A site made of a helix surface, a loop and an exposed strand asks several things of a binder at once. Greasy side chains such as valine and leucine lie close to an aspartate and to polar backbone groups, and any polar group that loses its water needs another partner. Here the site belongs to cyclic pyranopterin monophosphate synthase, and the binder is a nanobody of 122 residues. All structures and outcomes below are computed, not measured.

Target sequence: MQPLRMIDVGDKPVTRRMARASGLIRAQPATIVRLAAGNLEKGDALTAAHFAGVMAAKQTSTLVPLCHPLPLDAVELALTICGPEYVSIEATVRATTRTGVEMEALCAVTAAALTIYDMCKSIDRTMSIESIRLEEKTGGIRGNFLRS

Starting nanobody: EVQVVESGGGLVQPGGSLRLSCAASGFGFTYRKASIGWYRQAPGNQHERVAIIDSRGSTNYPDSVKGRFTISRDNAKNTGYLQMNSLKSEDTAVYYCATEVRNPRGFKVIYWGQGTQVTVSS

Predicted starting complex, target first:
């Protein structure tokens, strides 16, 4: 049995790192209309999701136990209503650190999607969170990634 | 209600031309404020943007199509166009129109069409 461990990154160079992640939440068209209007019972879900994503990026190491706690330089979320059936979520995270920020970007997308789910679940029980994935990362010594 | 529909695809010989149309409905007055984009996808590839025109008529093209493709819009007909000249076999793809607006709360809203096939072969 291999023991769990957090990888020692102390010898890695400090570099400017970026990661971009995406995902979507699919919902019924009537739910998308309510999301766009910001008139759900619990309030403006898109604004709440944006904030939740930012907060989750900052707290990634509390959710993903072997991730290093990292000071972040920026967290940017973009929520796009892709009519009529889904909201696209994209998160970009930047840091000047010894390890990448792809988990921070993925956590931001995930938390934003969960927040939309929670705020819409009373009117739409059929939603699905889909296609959470890394799109791009840069700044690591092993090279960049761009999804094809 | 809100719909975007592409048309004008087909089979054409290398060096030929096609004009794609992107008919939008259900936008009302917000169409004049929209950005219209054309994207393409060949099998096994990511979507590539091939043209965009904003609400002020400003356009942008990647080097792969610059000089050969021209995007335009007719706000009176709620329709965007992509004129494709000097077509090459590598232009073979499904072409998608996207119409992007901002809602009153500032969130981006994008509507995609179903795609139209363009095939360039001899």
């Amino acid at each position: 049995m291999q023991p769990l461990r957090m990888i020692d990154v102390g010898d890695k160079p400090v570099t400017r790192r970026m990661a971009r992640a995406s995902g979507l939440i699919r919902a019924q068209p009537a739910t998308i209309v309510r999301l766009a209007a910001g008139n759900l019972e619990k309030g403006d879900a898109l604004t709440a999701a944006h904030f939740a994503g930012v907060m989750a990026a900052k707290q990634t190491s509390t959710l993903v136990p072997l991730c290093h706690p990292l000071p972040l330089d920026a967290v940017e979320l973009a929520l796009t209503i892709c009519g009529p059936e889904y909201v696209s979520i994209e998160a970009t995270v930047r840091a000047t650190t010894r390890t990448g920020v792809e988990m921070e970007a993925l956590c931001a997308v995930t938390a934003a999607a969960l927040t939309i789910y929670d705020m819409c679940k009373s009117i739409d029980r059929t939603m699905s969170i889909e296609s959470i994935r890394l799109e791009e990362k840069t700044g690591g010594i092993r090279g960049n990634f761009l999804r094809s | 209600e809100v719909q975007v529909v592409e048309s004008g695809g087909g089979l054409v010989q290398p060096g030929g031309s096609l004009r794609l149309s992107c008919a939008a409905s259900g936008f009302g007055f917000t169409y004049r404020k929209a950005s219209i984009g054309w994207y393409r996808q060949a099998p096994g590839n990511q979507h590539e943007r091939v043209a965009i025109i904003d609400s002020r008529g400003s356009t942008n093209y990647p080097d792969s199509v610059k000089g050969r493709f021209t995007i335009s819009r007719d706000n009176a007909k709620n329709t965007g166009y992509l004129q494709m000249n000097s077509l090459k076999s590598e232009d073979t793809a499904v072409y998608y129109c996207a119409t992007e607006v901002r809602n009153p709360r500032g969130f981006k809203v994008i509507y995609w069409g179903q795609g139209t096939q363009v095939t360039v072969s001899s």

Residues are numbered sequentially along each chain, not by an antibody scheme. In the starting model, the nanobody meets the target mainly through CDR3, its third hypervariable loop, while its framework residue Gln46 touches the target's C terminus.

## Variant 1: R105L

The binder's Arg105, in CDR3, forms a salt bridge with target Asp44 and hydrogen bonds to the backbone of Leu35 and Ala36. What is modeled here is R105L, and it appears to impair binding. The variant has no reliable placement on the target. Leucine offers neither charge nor a side-chain hydrogen bond donor, so it probably leaves these polar groups unsatisfied.

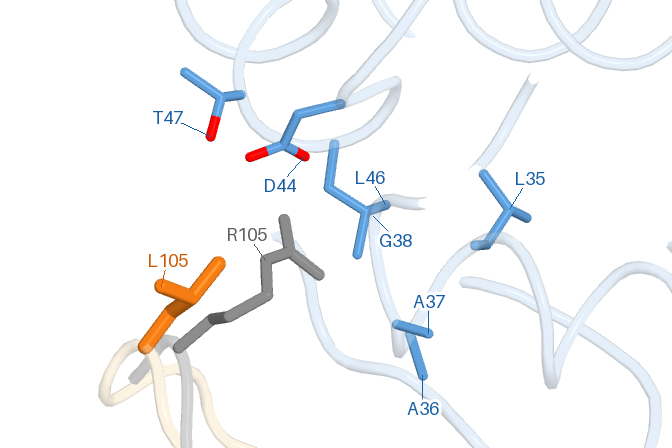
R105L, overlaid on the earlier pose near target Leu35, Ala36 and Asp44, with the old side chain gray, the new one orange and target residues blue. Here and below, any dashes link polar atoms that lie close in one sampled model; the text goes by what most predictions agree on, which may be fewer bonds.

## Variant 2: I110W

Further along CDR3, Ile110 rests against target Thr80 and Cys82, and its backbone pairs with that of Ile81 and Gly83. With I110W in place, the binder is predicted to underperform the starting design. No dependable bound arrangement emerges. The bulky indole may keep the backbones from approaching closely enough to pair.

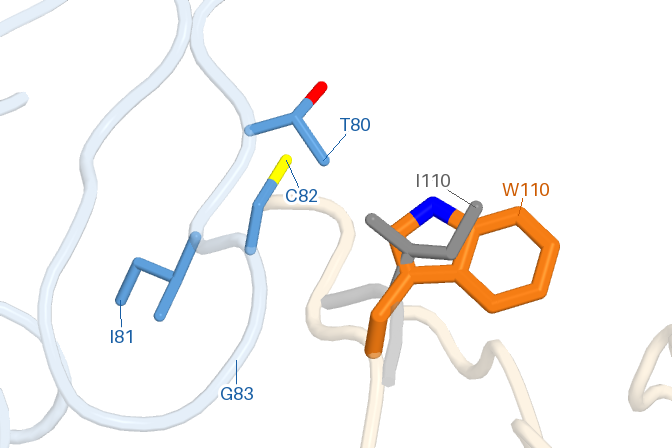
I110W beside target Thr80, Ile81, Cys82 and Gly83.

## Variant 3: F107R

Phe107 of CDR3 lays its ring against target Leu46. The thing to know about F107R is that it is expected to weaken the interaction. The model is too uncertain to assign new contacts, but a long, charged chain is plausibly a poor substitute for a flat ring beside leucine.

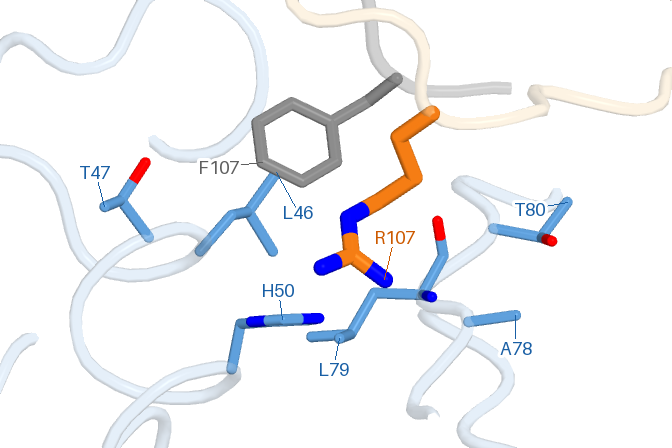
F107R, overlaid on the earlier pose near target Leu46, Thr47, His50 and Leu79.

## Variant 4: R105T

R105T puts a small polar residue where the binder's arginine reaches target Asp44 and the backbone of Leu35 and Ala36. As modeled, it appears to impair binding. The nanobody finds no clear position. Threonine can donate a hydrogen bond, but its hydroxyl may sit too near the main chain to reach those partners.

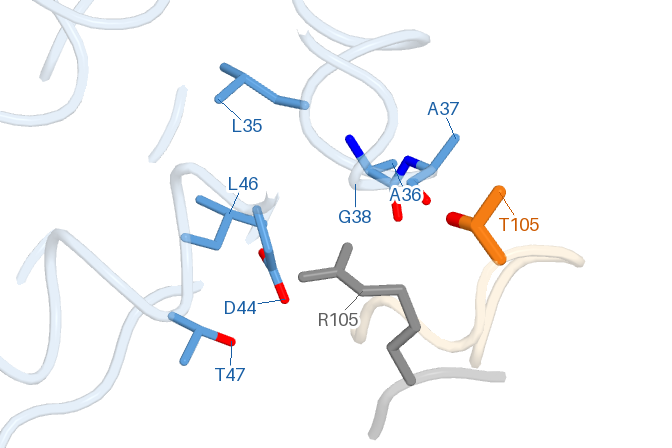
R105T, overlaid on the earlier pose near target Leu35, Ala36 and Asp44.

## Variant 5: R105Y

R105Y exchanges the same arginine, with its salt bridge to target Asp44, for an aromatic residue. With it in place, the binder is predicted to fall behind the starting design. Again the complex is poorly defined. Tyrosine has reach, but its rigid ring may crowd the site or point the hydroxyl away from a partner.

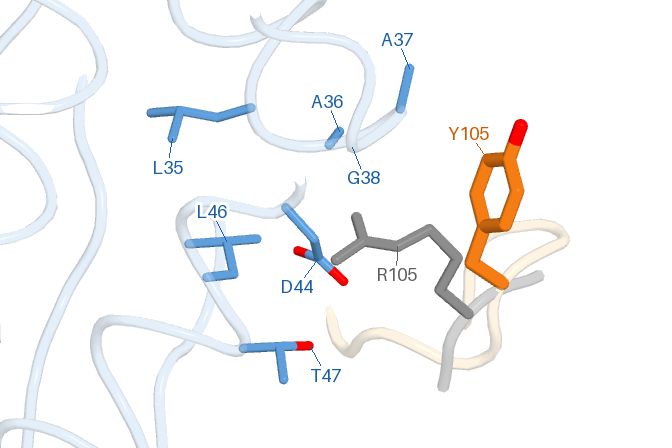
R105Y, overlaid on the earlier pose near target Ala36, Gly38 and Asp44.

## Variant 6: K108F

Lys108 of CDR3 lies against target Thr80 and shares a backbone hydrogen bond with Ile81. The point to note about K108F is that it weakens the computed interaction. No trustworthy contacts can be read from the model. A stiff ring may fit over Thr80 less easily than a flexible chain whose charged tip can stay in water.

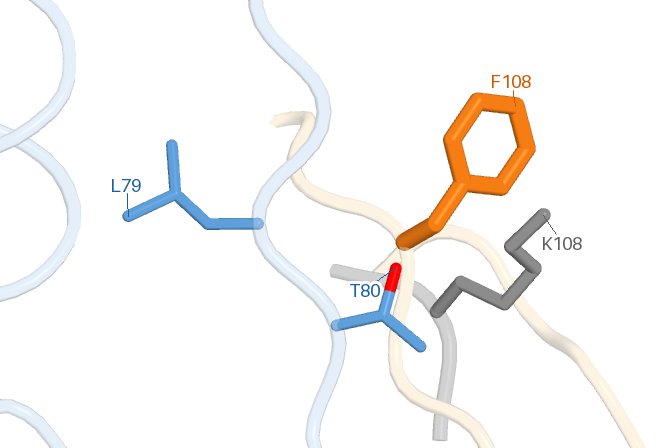
K108F beside target Leu79 and Thr80.

## Variant 7: R56D

The binder's Arg56, in CDR2, has no consistent contact with the target. The replacement modeled is the charge reversal R56D, and it appears to leave binding about the same. Aspartate finds no lasting partner either, which probably explains the indifference. The replacement is not kept.

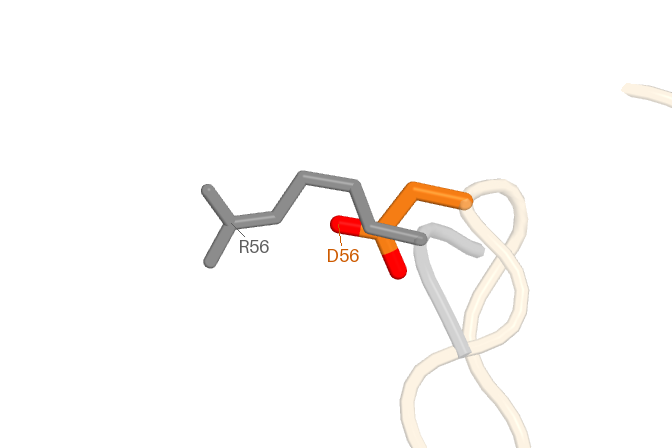
R56D, with no target residue near enough to be drawn.

## Variant 8: K108Y

K108Y returns to the binder's lysine that touches target Thr80 and pairs with the Ile81 backbone. With tyrosine there, the binder is predicted to underperform the starting design, still the best design so far. Its placement is uncertain. Since phenylalanine also loses ground, the likely trouble is the ring or the missing charge, and these variants cannot separate the two.

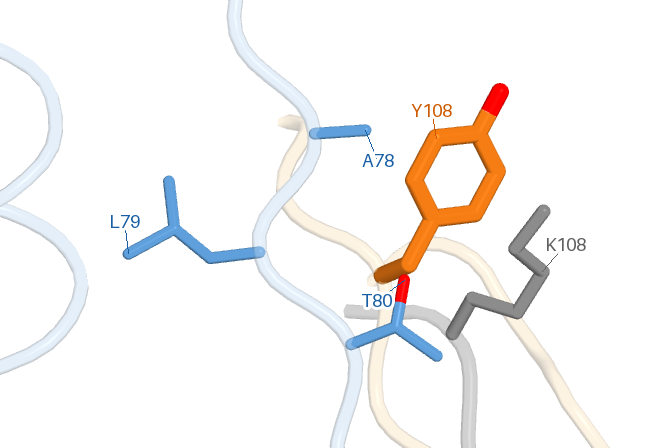
K108Y beside target Ala78, Leu79 and Thr80.

## Variant 9: V109Q

Val109 of CDR3 sits against target Ile81. The thing to know about V109Q is that it leaves the predicted interaction essentially alone. Glutamine also touches Ile81, perhaps using its methylene groups while its amide faces water. Valine stays.

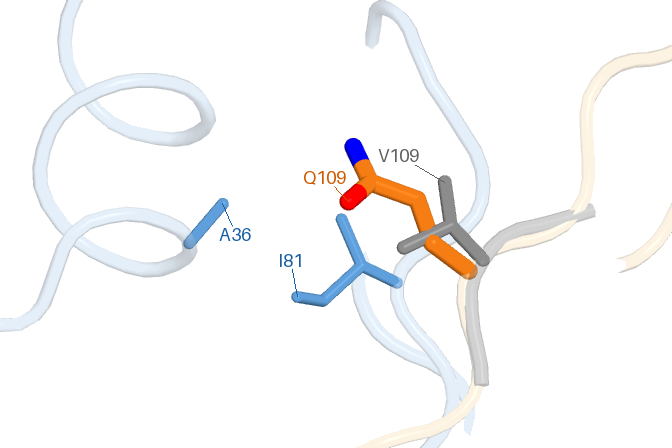
V109Q beside target Ala36 and Ile81.

## Variant 10: R105N

R105N substitutes a short, neutral amide for the binder's arginine that bonds to target Leu35, Ala36 and Asp44. In the model it appears to enhance binding, and this becomes the best design so far.

Asn105 hydrogen bonds to Asp44, giving up the salt bridge and the bonds to the helix backbone. The nanobody shifts, and its Gln46 no longer rests on target Ser148. A compact amide may reach Asp44 in a geometry that lets the loop settle better, one unavailable to leucine, threonine or tyrosine. Positive charge is apparently not required here.

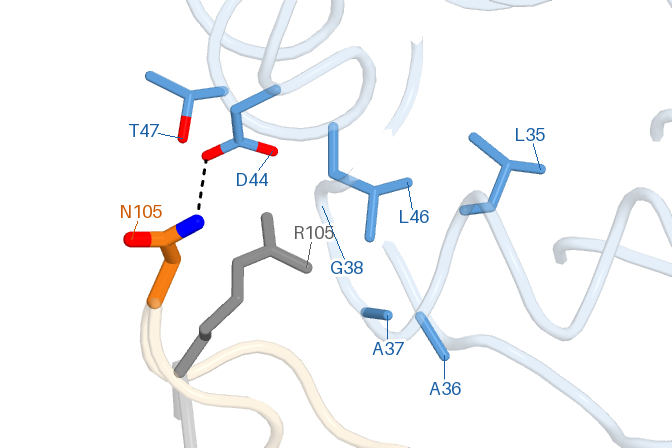
R105N near target Leu35, Ala36, Asp44 and Thr47.

## Variant 11: I110L

In the design carrying Asn105, the binder's Ile110 touches target Thr80 and pairs with the backbone of Ile81 and Gly83. With I110L in place, the binder is predicted to roughly match the best design so far. Leucine preserves all these contacts, suggesting that a medium aliphatic side chain suits the pairing better than tryptophan does. Isoleucine is retained.

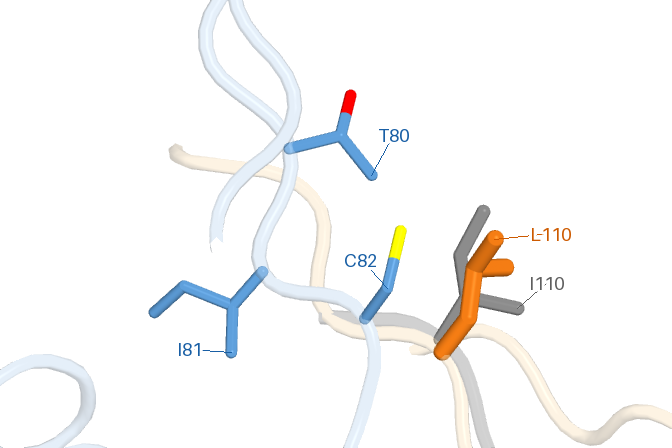
I110L beside target Thr80, Ile81 and Cys82.

## Variant 12: N105G

N105G removes the binder side chain that hydrogen bonds to target Asp44. Its computed effect is to weaken the interaction. Gly105 holds no stable contact, although the binder's Gln46 gains a hydrogen bond to the backbone of target Ser148. Losing the amide, and perhaps loosening the loop, seems to outweigh that gain.

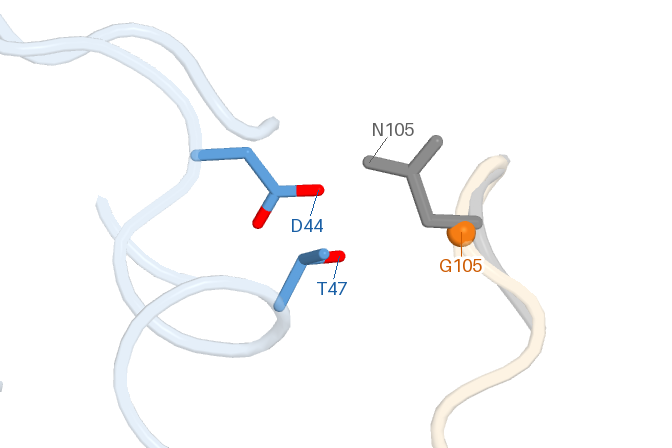
N105G near target Asp44 and Thr47.

## Variant 13: F107L

The binder's Phe107 now lies against target Leu46, Thr47 and Leu79. What is modeled in this case is F107L, and it appears to impair binding severely. No convincing complex results. Leucine is hydrophobic too, so this outcome, alongside that of arginine, suggests that the flat shape of a ring matters more than greasiness alone.

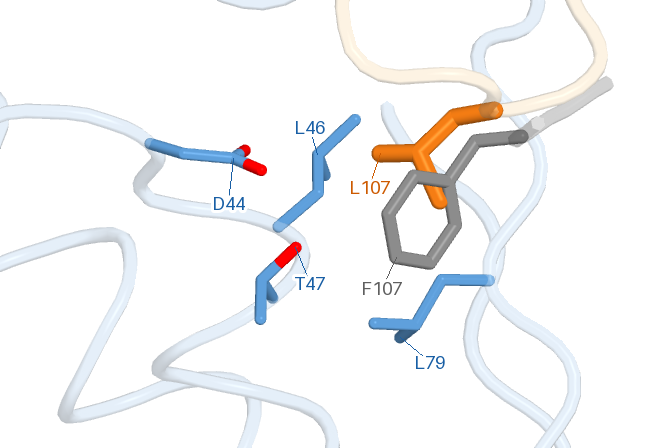
F107L, overlaid on the earlier pose near target Asp44, Leu46, Thr47 and Leu79.

## Variant 14: P104R

Pro104 of CDR3 only grazes target Ala36. With P104R in place, the binder comes out about level with the best design so far in the prediction. Arginine merely brushes target Ala37, so the position is probably exposed enough to accept very different side chains. Proline stays.

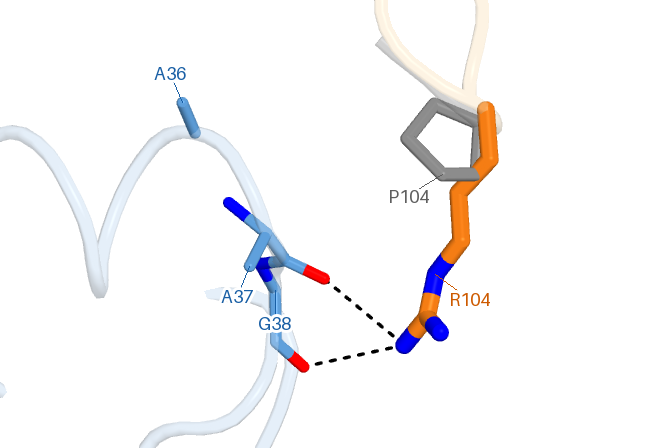
P104R near target Ala36, Ala37 and Gly38.

## Variant 15: V109L

V109L adds a carbon to the binder side chain that meets target Ile81. The thing to know is that it greatly weakens the predicted interaction. The variant cannot be placed reliably, so contacts do not explain the loss. Length alone is an unlikely cause, because glutamine is tolerated, albeit in the earlier design. Leucine's branch at the gamma carbon may be awkward in this space.

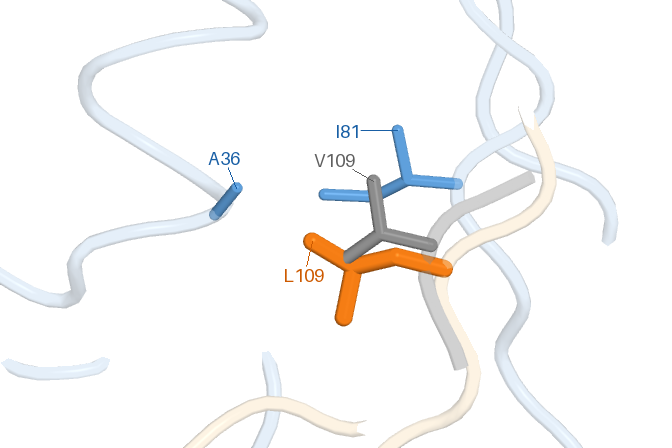
V109L beside target Ala36 and Ile81.

## Variant 16: N105D

The binder's Asn105 hydrogen bonds to target Asp44, and N105D turns its amide into a carboxylate of nearly the same shape. As modeled, this appears to impair binding sharply. No well-defined pose remains. The likely reason is that aspartate loses the donor group and brings a negative charge up to another.

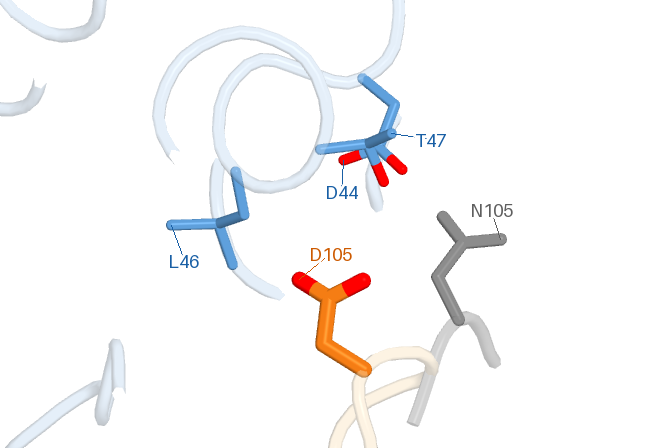
N105D, overlaid on the earlier pose near target Asp44, Leu46 and Thr47.

## Variant 17: F107H

F107H places a smaller, polar ring where the binder's phenylalanine touches target Leu46, Thr47 and Leu79. With it in place, the binder is predicted to outperform the best design so far, and it is carried forward with R105N.

His107 hydrogen bonds to target Asp44 and Thr47 and nestles against both, as well as Leu46, though no longer Leu79. Nearby, the binder's Asn105 gives up its hydrogen bond to Asp44. Its Asn103 switches from bonding the backbone of target Ala36 to that of Leu35 while leaning on Ala36, and its Pro104 settles against target Ala37. Imidazole probably suits this spot because it keeps a flat ring and also satisfies the polar neighbors.

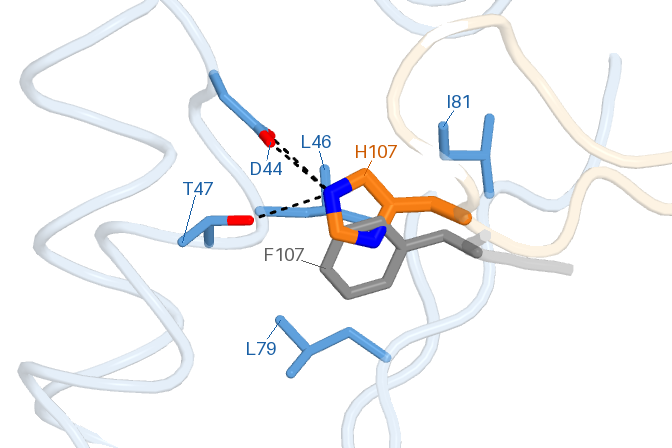
F107H among target Asp44, Leu46, Thr47, Leu79 and Ile81.

## Variant 18: Y111W

Tyr111, at the end of CDR3, contacts target Gly83. The thing to know about Y111W is that it strengthens the predicted interaction, so it is kept. Trp111 spreads across target Ile32, Val33, Gly83 and Pro84. In the binder's framework, Val2 now meets target Val33, and Trp112 gains a backbone hydrogen bond with Gly83. The larger indole likely covers nonpolar surface between helix and strand, helping the backbone pairing extend.

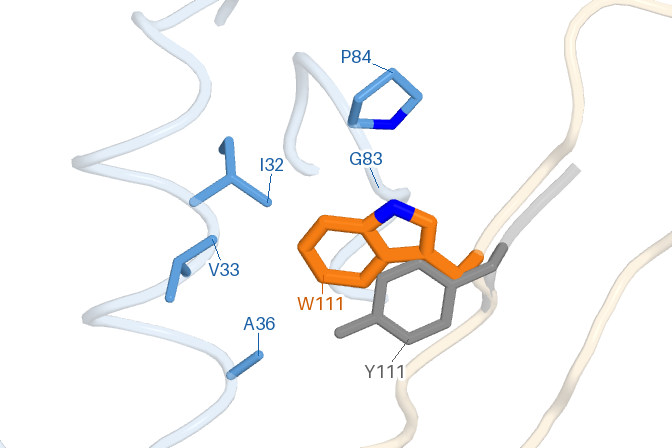
Y111W among target Ile32, Val33, Ala36, Gly83 and Pro84.

## The resulting design

The best design overall is R105N+F107H+Y111W. It is predicted to bind far better than the starting nanobody, and its interface is modeled with confidence.

Final sequence: EVQVVESGGGLVQPGGSLRLSCAASGFGFTYRKASIGWYRQAPGNQHERVAIIDSRGSTNYPDSVKGRFTISRDNAKNTGYLQMNSLKSEDTAVYYCATEVRNPNGHKVIWWGQGTQVTVSS

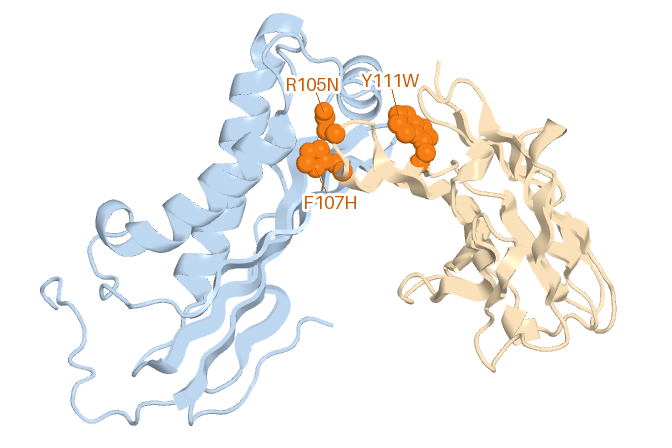
The whole final complex, with the target pale blue, the binder pale orange and the side chains of R105N+F107H+Y111W as orange spheres.

## What this target wants

The predictions favor a binder that pairs its backbone with the target strand at Ile81 and Gly83, here through binder residues 108, 110 and 112. Along this stretch they favor lysine at 108, valine at 109 (with glutamine tolerated in the starting design), and isoleucine or leucine at 110. At 111 they favor tryptophan, broad enough to reach target Ile32, Val33 and Pro84.

Around target Asp44, Leu46 and Thr47, the preference is for compact hydrogen-bonding side chains: a histidine ring at binder position 107 and asparagine at 105. In the final model the histidine supplies the hydrogen bond to Asp44, while the asparagine simply rests against it. Binder positions 56 and 104 appear permissive, though each is tested with only one replacement.

The predictions argue most strongly against aspartate at binder position 105 and leucine at 107 or 109. They also disfavor leucine, threonine, tyrosine or glycine at 105, arginine at 107, phenylalanine or tyrosine at 108, and tryptophan at 110.